Researcher: The target is dynein light chain: MSEELQQESVDITSAALEKFTIEKDIAAQIKKEFDRRHGPTWHVVVGKNFGSYVTHETKHFIYFYVGSLAILIWKS

The starting nanobody, numbered sequentially along its chain, is: QVQLVESGGGLVQAGGSLKVSCAASGRTFDIYYMAWFRQAPGKEREFVSGILRDGSANYADSVKGRFTISRDNTKNTVSLQMDSLKPEDTAVYYCAASNIGLPGLRGERYFDYWGQGTQVTVSS

The two are predicted to dock like this:
């Protein structure tokens, strides 16, 4: 994922965390914003402890933390 | 909360080496993304190097191959070994911490905790 898109992911996530506290609502907001900006179809998981097994487009996958909260974003 | 204190700065000749260290206080050091920034006179503060809690490191292009970042989560320290120093490396070096664990994070706006800085001067 490009440096610009990685920074955008952090900024979108930070904005979602200002508005929502429930993990599914945070994930929905992030996905909505990515689909709006970059076109469908983006997928988002937000949680503290999860496994993942996904197929994604090349360079359209990011996984990062905000504190103990894990954020997974990908396009397929 | 974390408090950060840098040490090890000084005067060094071009081509020489210097190690700066950052001591962190607090139990949460091991979850932070730790980074070094530097600010030369008349310039904006710039990213130098960062290190994730698992030890994965990232470097600005201008220092890659010359600087090595490391961390010791048992001693709550992060260090920057600077080799092959150049006069343009002269700056105040700042230790910083972020709760955002993203490889390559470099914007200073993402770092909530900062040390007071340590002066590194490289003479020709």
């Amino acid at each position: 994922m490009s440096e610009e898109l990685q920074q955008e992911s952090v900024d979108i996530t930070s904005a979602a965390l200002e508005k929502f506290t429930i993990e599914k609502d945070i994930a929905a907001q992030i996905k909505k914003e990515f689909d709006r900006r970059h076109g469908p179809t983006w997928h988002v998981v937000v949680g503290k402890n999860f496994g993942s097994y996904v197929t994604h487009e090349t360079k359209h996958f990011i996984y990062f933390y905000v504190g103990s909260l894990a954020i997974l974003i990908w396009k397929s | 909360q974390v408090q950060l204190v840098e040490s090890g700065g000084g005067l060094v000749q071009a081509g020489g080496s210097l190690k700066v260290s950052c001591a962190a206080s607090g139990r949460t050091f091991d979850i932070y993304y730790m980074a070094w920034f530097r600010q030369a006179p008349g310039k904006e503060r710039e990213f130098v190097s960062g290190i994730l809690r698992d030890g994965s490191a990232n470097y600005a292009d201008s220092v890659k191959g010359r600087f090595t970042i490391s961390r010791d989560n048992t001693k709550n320290t992060v260090s920057l070994q600077m080799d092959s120093l150049k006069p343009e490396d002269t700056a105040v070096y700042y230790c910083a911490a972020s709760n955002i664990g993203l490889p390559g994070l470099r914007g200073e706006r993402y770092f909530d905790y900062w040390g007071q800085g340590t002066q590194v001067t490289v003479s020709s």

Modeller: Every structure and every gain or loss in binding discussed here is a computational estimate, not a measurement.

Researcher: In the first step, does p.Ile100Phe/p.Gly101Ser leave the binder's predicted affinity intact?

Modeller: No, predicted affinity actually increases, and this variant becomes the current lead. In the binder's CDR3 loop, Ile100 touches only Val10 on the target's helix, whereas Phe100 also reaches Phe64 and Val66 on its strand. Ser101 keeps glycine's backbone pairing with target Tyr65 and adds a side-chain hydrogen bond to that backbone. Binder Gly104 and Leu105 also engage the helix. Fuller hydrophobic coverage and the added bond may both help, but their effects cannot be separated.

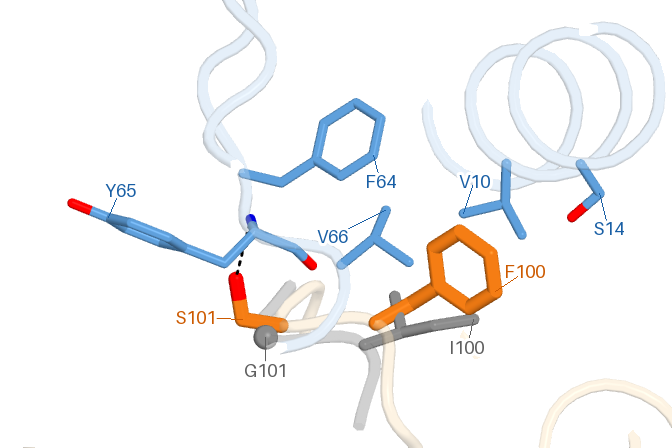
The p.Ile100Phe/p.Gly101Ser mutations, with old side chains gray and new ones orange, beside target Val10, Phe64, Tyr65 and Val66 in blue. Dashes in these pictures mark polar contacts in a single prediction; the text goes by what most predictions agree on, which may be fewer bonds.

Researcher: Is predicted binding preserved, improved, or reduced following p.Gly104Leu?

Modeller: Reduced, in the prediction, so the current lead stays. The backbone of binder Gly104 hydrogen-bonds to target Gln6 and Gln7. The leucine variant cannot be placed reliably, so its contacts are unknown, but this stretch of CDR3 may need glycine's small size or flexibility.

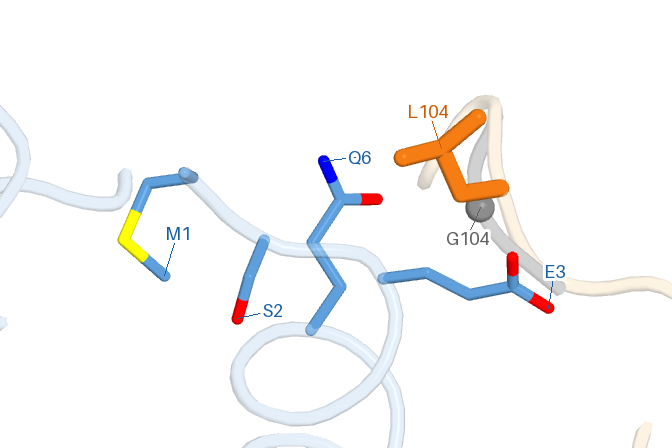
The p.Gly104Leu mutation near target Met1, Ser2, Glu3 and Gln6.

Researcher: Is p.Ile31Pro/p.Tyr110Trp expected to bind more tightly than the current lead?

Modeller: No; predicted binding is far weaker, and no dependable complex emerges. In the lead, CDR1's Ile31 rests against target Gly67, while CDR3's Tyr110 lies along target Gln7, Val10 and Asp11, hydrogen-bonding to the last. Tryptophan lacks tyrosine's hydroxyl and proline constrains the backbone; either could be responsible.

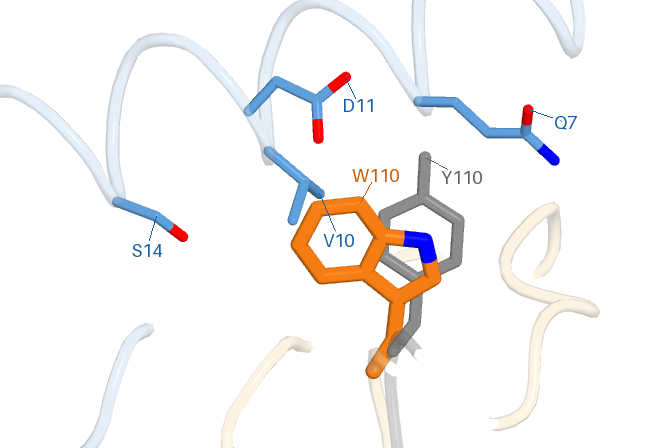
The p.Tyr110Trp mutation beside target Gln7, Val10, Asp11 and Ser14.

Researcher: How would you classify the computed effect of p.Ile31His/p.Phe100Leu on affinity: enhancing, neutral, or detrimental?

Modeller: Strongly detrimental, as computed, with the binder's placement uncertain. Histidine puts a polar ring where binder Ile31 meets target Gly67, and leucine may be too small to span target Val10, Phe64 and Val66 as Phe100 does. Neither is kept.

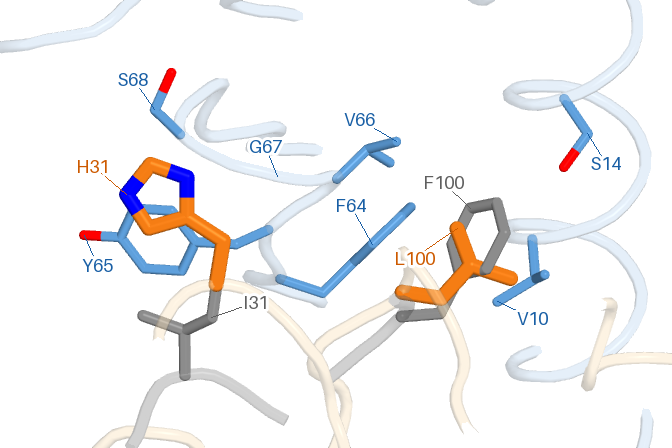
The p.Ile31His/p.Phe100Leu mutations with target Val10, Phe64, Val66 and Gly67.

Researcher: With p.Asn99Asp/p.Leu102Arg, is the binder predicted to become less sticky toward the target?

Modeller: Yes, much less sticky in the prediction, which gives no trustworthy arrangement. Binder Asn99 normally pairs with the backbone of target Gly67, and Leu102 nestles against target Gln6, Ile62 and Phe64. Arginine's charge probably suits that largely hydrophobic patch poorly, though the aspartate could also contribute.

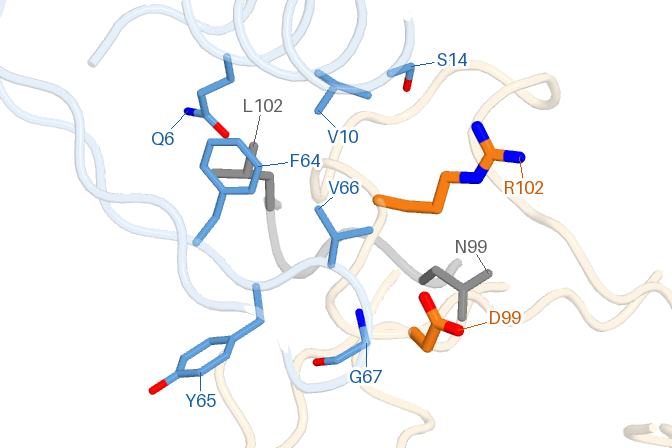
The p.Asn99Asp/p.Leu102Arg variant laid onto the earlier design's pose, with target Gln6, Phe64 and Gly67.

Researcher: Does p.Ser101Ile leave predicted affinity intact?

Modeller: No, predicted affinity drops sharply, and the binding geometry is unresolved. Isoleucine cannot reproduce the side-chain hydrogen bond from binder Ser101 to the backbone of target Tyr65. Its bulk may also hinder the close approach of the backbones. Serine stays.

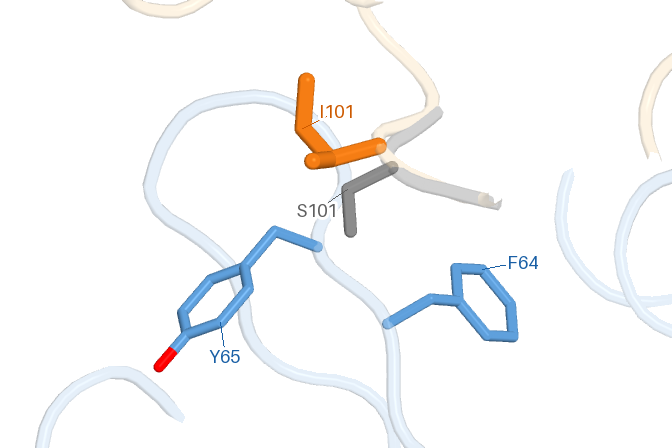
The p.Ser101Ile mutation beside target Phe64 and Tyr65.

Researcher: Following p.Tyr32Arg, is modelled binding preserved, improved, or reduced?

Modeller: Improved, as modelled, so Arg32 joins the current lead. Tyr32 in CDR1 has no consistent contact, but arginine lies against target Tyr65 and hydrogen-bonds to the backbone of target Gly67. Its long, flexible chain tipped with donors plausibly suits an aromatic ring near an available carbonyl. Elsewhere, binder Asp30 meets target Gly67, binder Asn58 bonds to target Glu3, and the backbone bond to target Gln7 passes from binder Gly104 to Arg106.

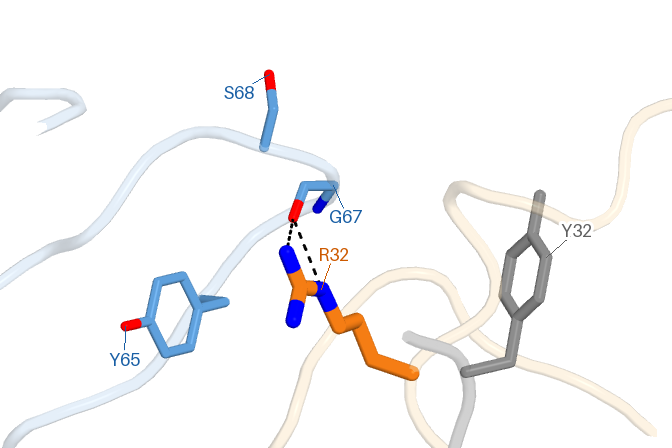
The p.Tyr32Arg mutation with target Tyr65, Gly67 and Ser68.

Researcher: Is p.Asn99Trp/p.Phe100Leu predicted to bind more tightly than this lead?

Modeller: No; computed binding is much weaker, with no reliable structure to inspect. Binder Phe100 covers target Val10, Thr13, Phe64 and Val66 in the lead. Leucine probably covers less, while tryptophan might crowd the backbone pairing between binder position 99 and target Gly67.

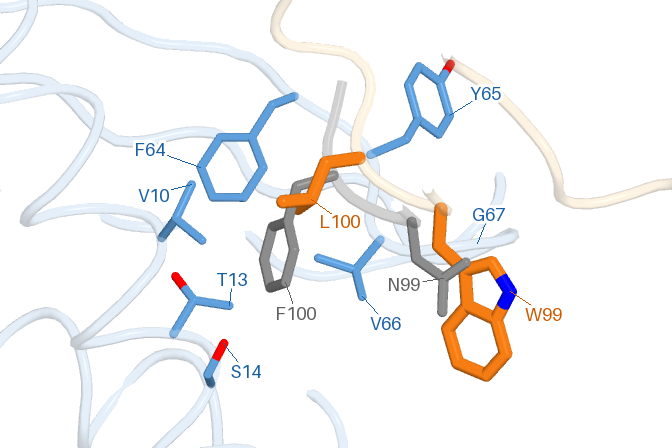
The p.Asn99Trp/p.Phe100Leu mutations near target Val10, Thr13, Phe64, Val66 and Gly67.

Researcher: Is p.Asn99Leu/p.Phe100Leu enhancing, neutral, or detrimental for predicted affinity?

Modeller: It is predicted to be detrimental. Binder Leu99 keeps the backbone bond to target Gly67 and adds packing against Val66 and Gly67, but Leu100 loses target Thr13 and Val66. Binder Asn58 also lets go of target Glu3, and binder Leu102 and Gly104 of target Gln6. This fits a need for the ring's reach at position 100, without isolating it.

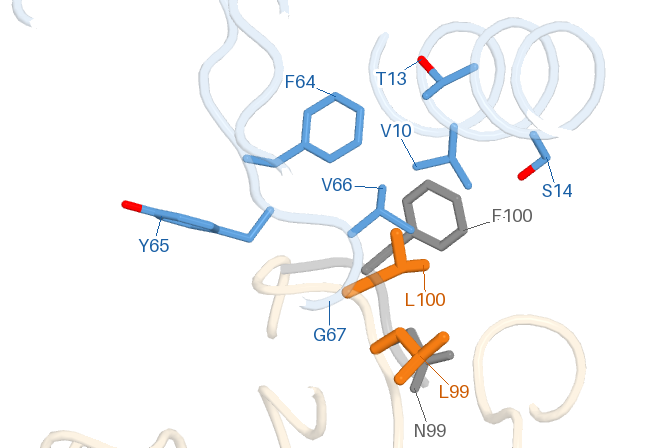
The p.Asn99Leu/p.Phe100Leu mutations near target Val10, Thr13, Phe64, Val66 and Gly67.

Researcher: Does p.Asn99Val/p.Pro103Thr make the modelled binder less sticky?

Modeller: No, it is predicted to become stickier, and both mutations enter the current lead. Binder Val99 retains the backbone bond to target Gly67, and Thr103, like proline, only grazes target Gln6. The backbone bond to target Gln7 returns from binder Arg106 to Gly104, while binder Phe100 loses target Thr13. These contacts do not explain the gain.

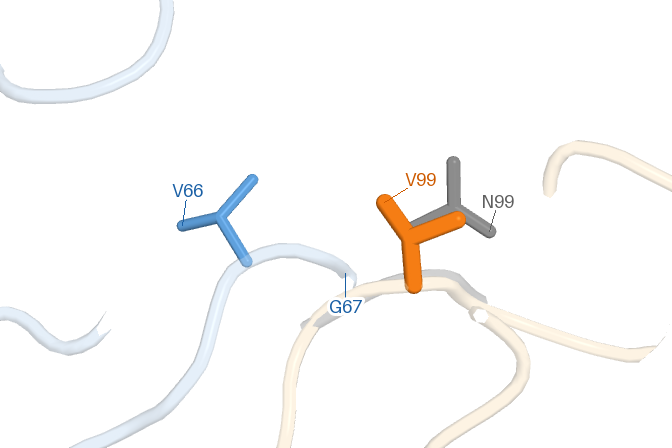
The p.Asn99Val mutation beside target Val66 and Gly67.

Researcher: Does computed affinity stay intact with p.Gly104Ser/p.Arg109Gly?

Modeller: No, computed affinity drops. Binder Ser104 still bonds to target Gln6 and Gln7 and now touches Glu3, but removing binder Arg109 eliminates the salt bridge with target Asp11. Binder Asn58, Leu102 and Leu105 also lose helix contacts. The missing charge pair is a plausible cause, although serine may share the blame.

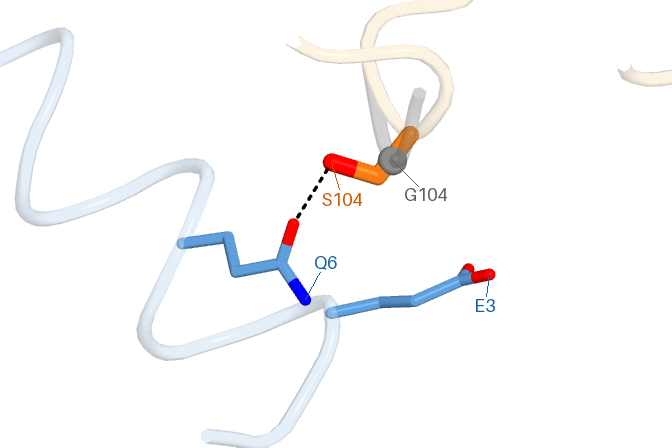
The p.Gly104Ser mutation beside target Glu3 and Gln6.

Researcher: Is predicted binding preserved, improved, or reduced after p.Gly104Leu/p.Arg106Lys?

Modeller: Greatly reduced, by prediction. Binder Leu104 leans on target Glu3 and Gln6 but gives up the backbone bond to Gln7. Binder Lys106 keeps the salt bridge to target Glu3 without arginine's packing, and binder Asn58 loses its bond there. Conserving the charge apparently does not offset these losses.

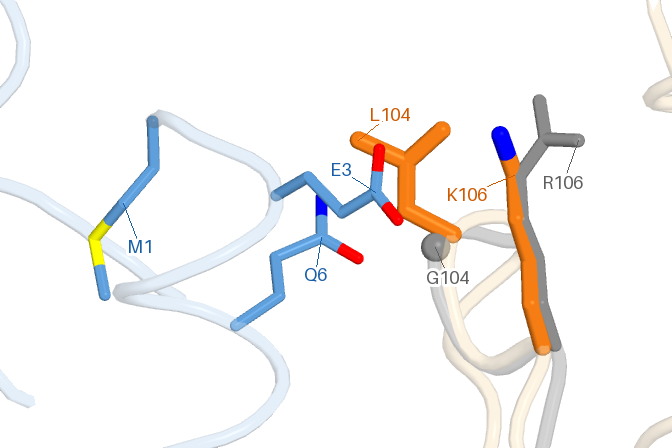
The p.Gly104Leu/p.Arg106Lys mutations with target Met1, Glu3 and Gln6.

Researcher: Should we expect p.Asp30Glu/p.Phe100Gly to bind more tightly than the current lead?

Modeller: No; expected binding is far weaker, and the complex is too uncertain to interpret. Glycine removes the binder ring bridging target Val10, Phe64 and Val66, probably leaving a gap. Binder Asp30 touches target Gly67 and bonds to the backbone and side chain of Ser68, an arrangement the longer glutamate might miss.

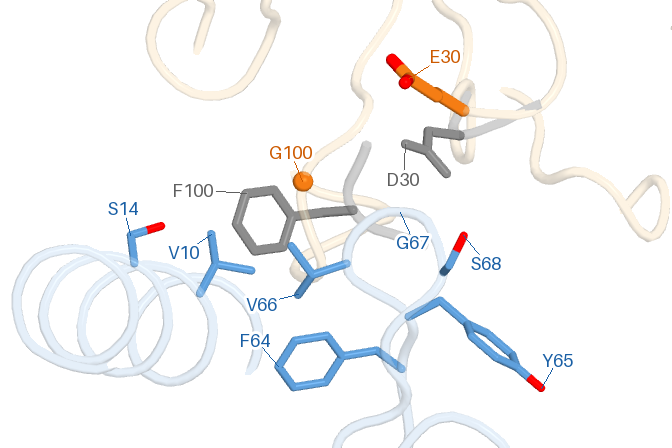
The p.Asp30Glu/p.Phe100Gly variant laid onto the earlier design's pose, with target Val10, Phe64, Val66, Gly67 and Ser68.

Researcher: Would you class p.Leu105Phe as enhancing, neutral, or detrimental for modelled affinity?

Modeller: Severely detrimental, as modelled. Binder Leu105 fits against Gln7 and Val10 on the target's helix. A larger, rigid ring may not fit there despite being hydrophobic, though no credible placement is available to confirm a clash. Leucine stays.

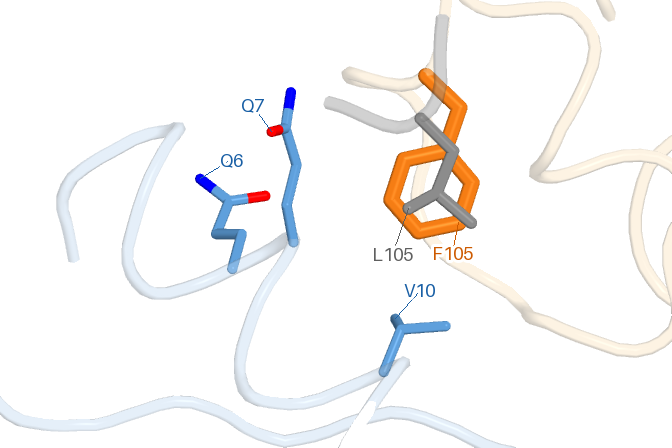
The p.Leu105Phe mutation beside target Gln6, Gln7 and Val10.

Researcher: With p.Asn58Gly/p.Gly104Phe, is the binder expected to be less sticky?

Modeller: Yes, far less sticky by prediction. Gly58 in CDR2 loses asparagine's hydrogen bond to target Glu3. Binder Phe104 trades the backbone bonds to target Gln6 and Gln7 for packing against Glu3 and Gln6. Binder Arg106 loses target Glu3, salt bridge included, and binder Leu102 loses target Gln6. Added bulk seems a poor substitute for this polar network.

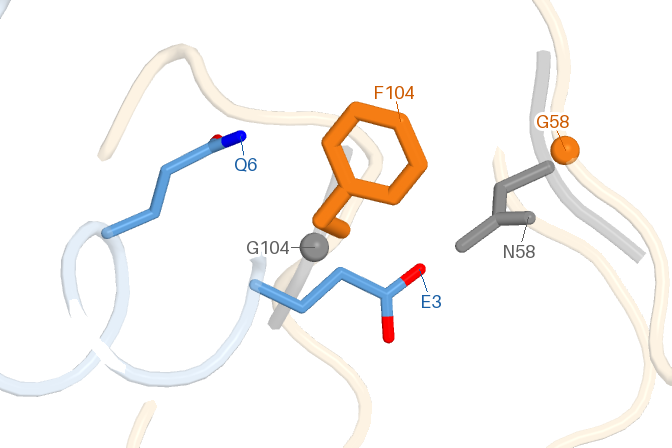
The p.Asn58Gly/p.Gly104Phe mutations with target Glu3 and Gln6.

Researcher: Does p.Ser101Thr/p.Arg106Tyr leave predicted affinity intact?

Modeller: No, predicted affinity falls steeply, leaving the binder's position in doubt. Tyrosine cannot replace binder Arg106's salt bridge with target Glu3. Threonine retains a hydroxyl, but its extra methyl may crowd the spot where binder Ser101 meets target Tyr65. This step cannot distinguish those explanations.

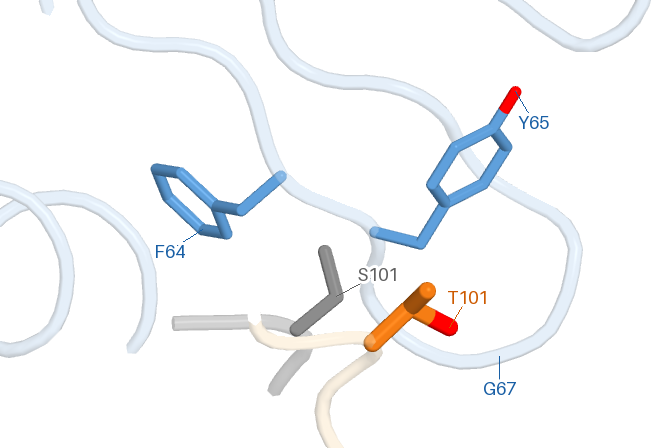
The p.Ser101Thr mutation near target Phe64, Tyr65 and Gly67.

Researcher: Is computed binding preserved, improved, or reduced following p.Arg32Asp/p.Gly104Tyr?

Modeller: Computed binding is greatly reduced. Binder Asp32, shorter and without arginine's donors, loses target Tyr65 and Gly67. Binder Tyr104 touches target Glu3 and Gln6 but lacks glycine's backbone bonds, and binder Asn58, Leu102 and Arg106 also shed helix contacts. Both mutations probably contribute.

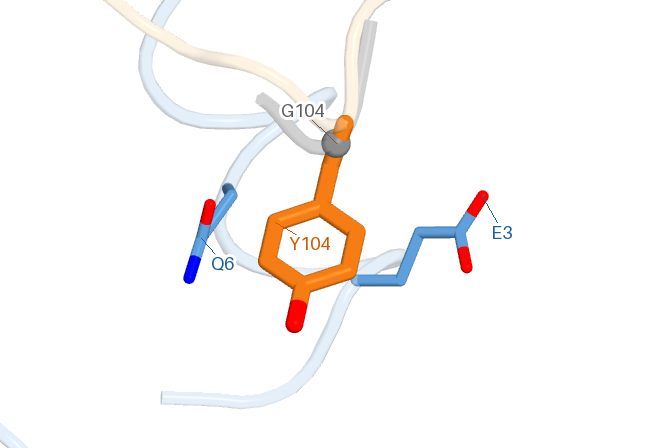
The p.Gly104Tyr mutation beside target Glu3 and Gln6.

Researcher: Is p.Asp30Phe/p.Ser101Gln predicted to bind more tightly than the current lead?

Modeller: No; predicted binding is much weaker. Binder Phe30 touches target Gly67 and Ser68 without aspartate's hydrogen bonds. Binder Gln101 keeps its backbone pairing and packing with target Tyr65 but loses serine's side-chain bond. The bond to target Gln7 again shifts from binder Gly104 to Arg106. Packing alone seems unable to replace well-placed polar groups.

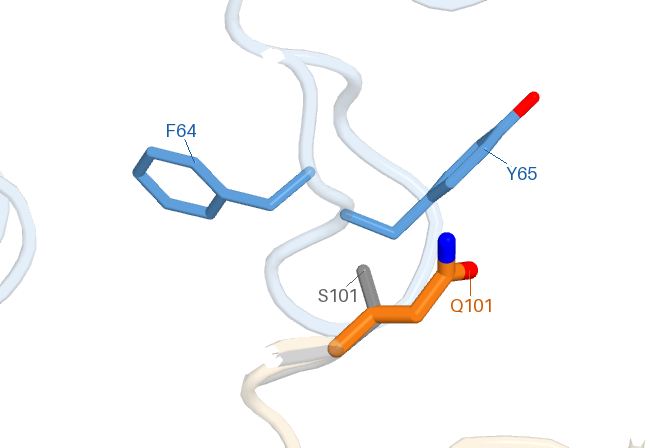
The p.Ser101Gln mutation beside target Phe64 and Tyr65.

Researcher: Which design comes out best overall?

Modeller: The one carrying p.Tyr32Arg/p.Asn99Val/p.Ile100Phe/p.Gly101Ser/p.Pro103Thr. It is predicted to be far better than the start, with moderate confidence in its interface. Its sequence is: QVQLVESGGGLVQAGGSLKVSCAASGRTFDIRYMAWFRQAPGKEREFVSGILRDGSANYADSVKGRFTISRDNTKNTVSLQMDSLKPEDTAVYYCAASVFSLTGLRGERYFDYWGQGTQVTVSS

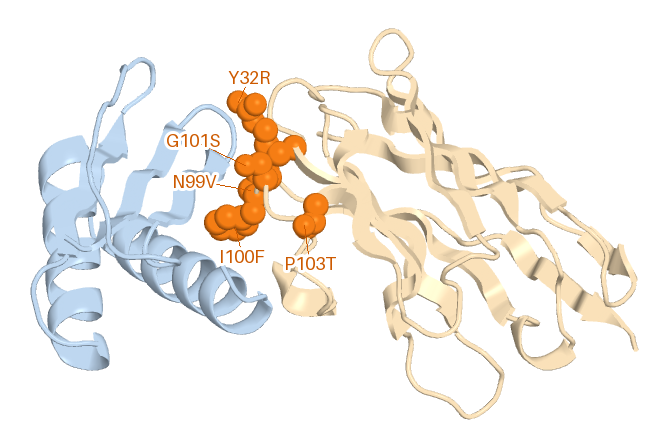
The whole final complex, with the target pale blue, the binder pale orange and side chains that differ from the start as orange spheres.

Researcher: What does this target want from a binder?

Modeller: The predictions favor a CDR3 that pairs with the target's backbone at Tyr65 and Gly67 while covering the hydrophobic surface between strand and helix. On the binder, that means an aromatic Phe100, a small hydrogen-bonding Ser101, and leucines at 102 and 105, with valine accommodated at 99.

Along the target's helix, they favor binder Gly104 for backbone bonds to Gln6 and Gln7. Binder Arg106 and Asn58 offer charge and hydrogen bonding to target Glu3, as binder Arg109 and Tyr110 do to target Asp11. In CDR1, a long donor at 32 and a short acceptor at 30 suit the target's Gly67 and Ser68 loop.

The clearest things to avoid, from single mutations, are isoleucine at binder position 101, leucine at 104 and phenylalanine at 105. With less certainty, paired mutations also argue against shrinking 100, charging 102, otherwise enlarging 101 or 104, or removing the salt bridges.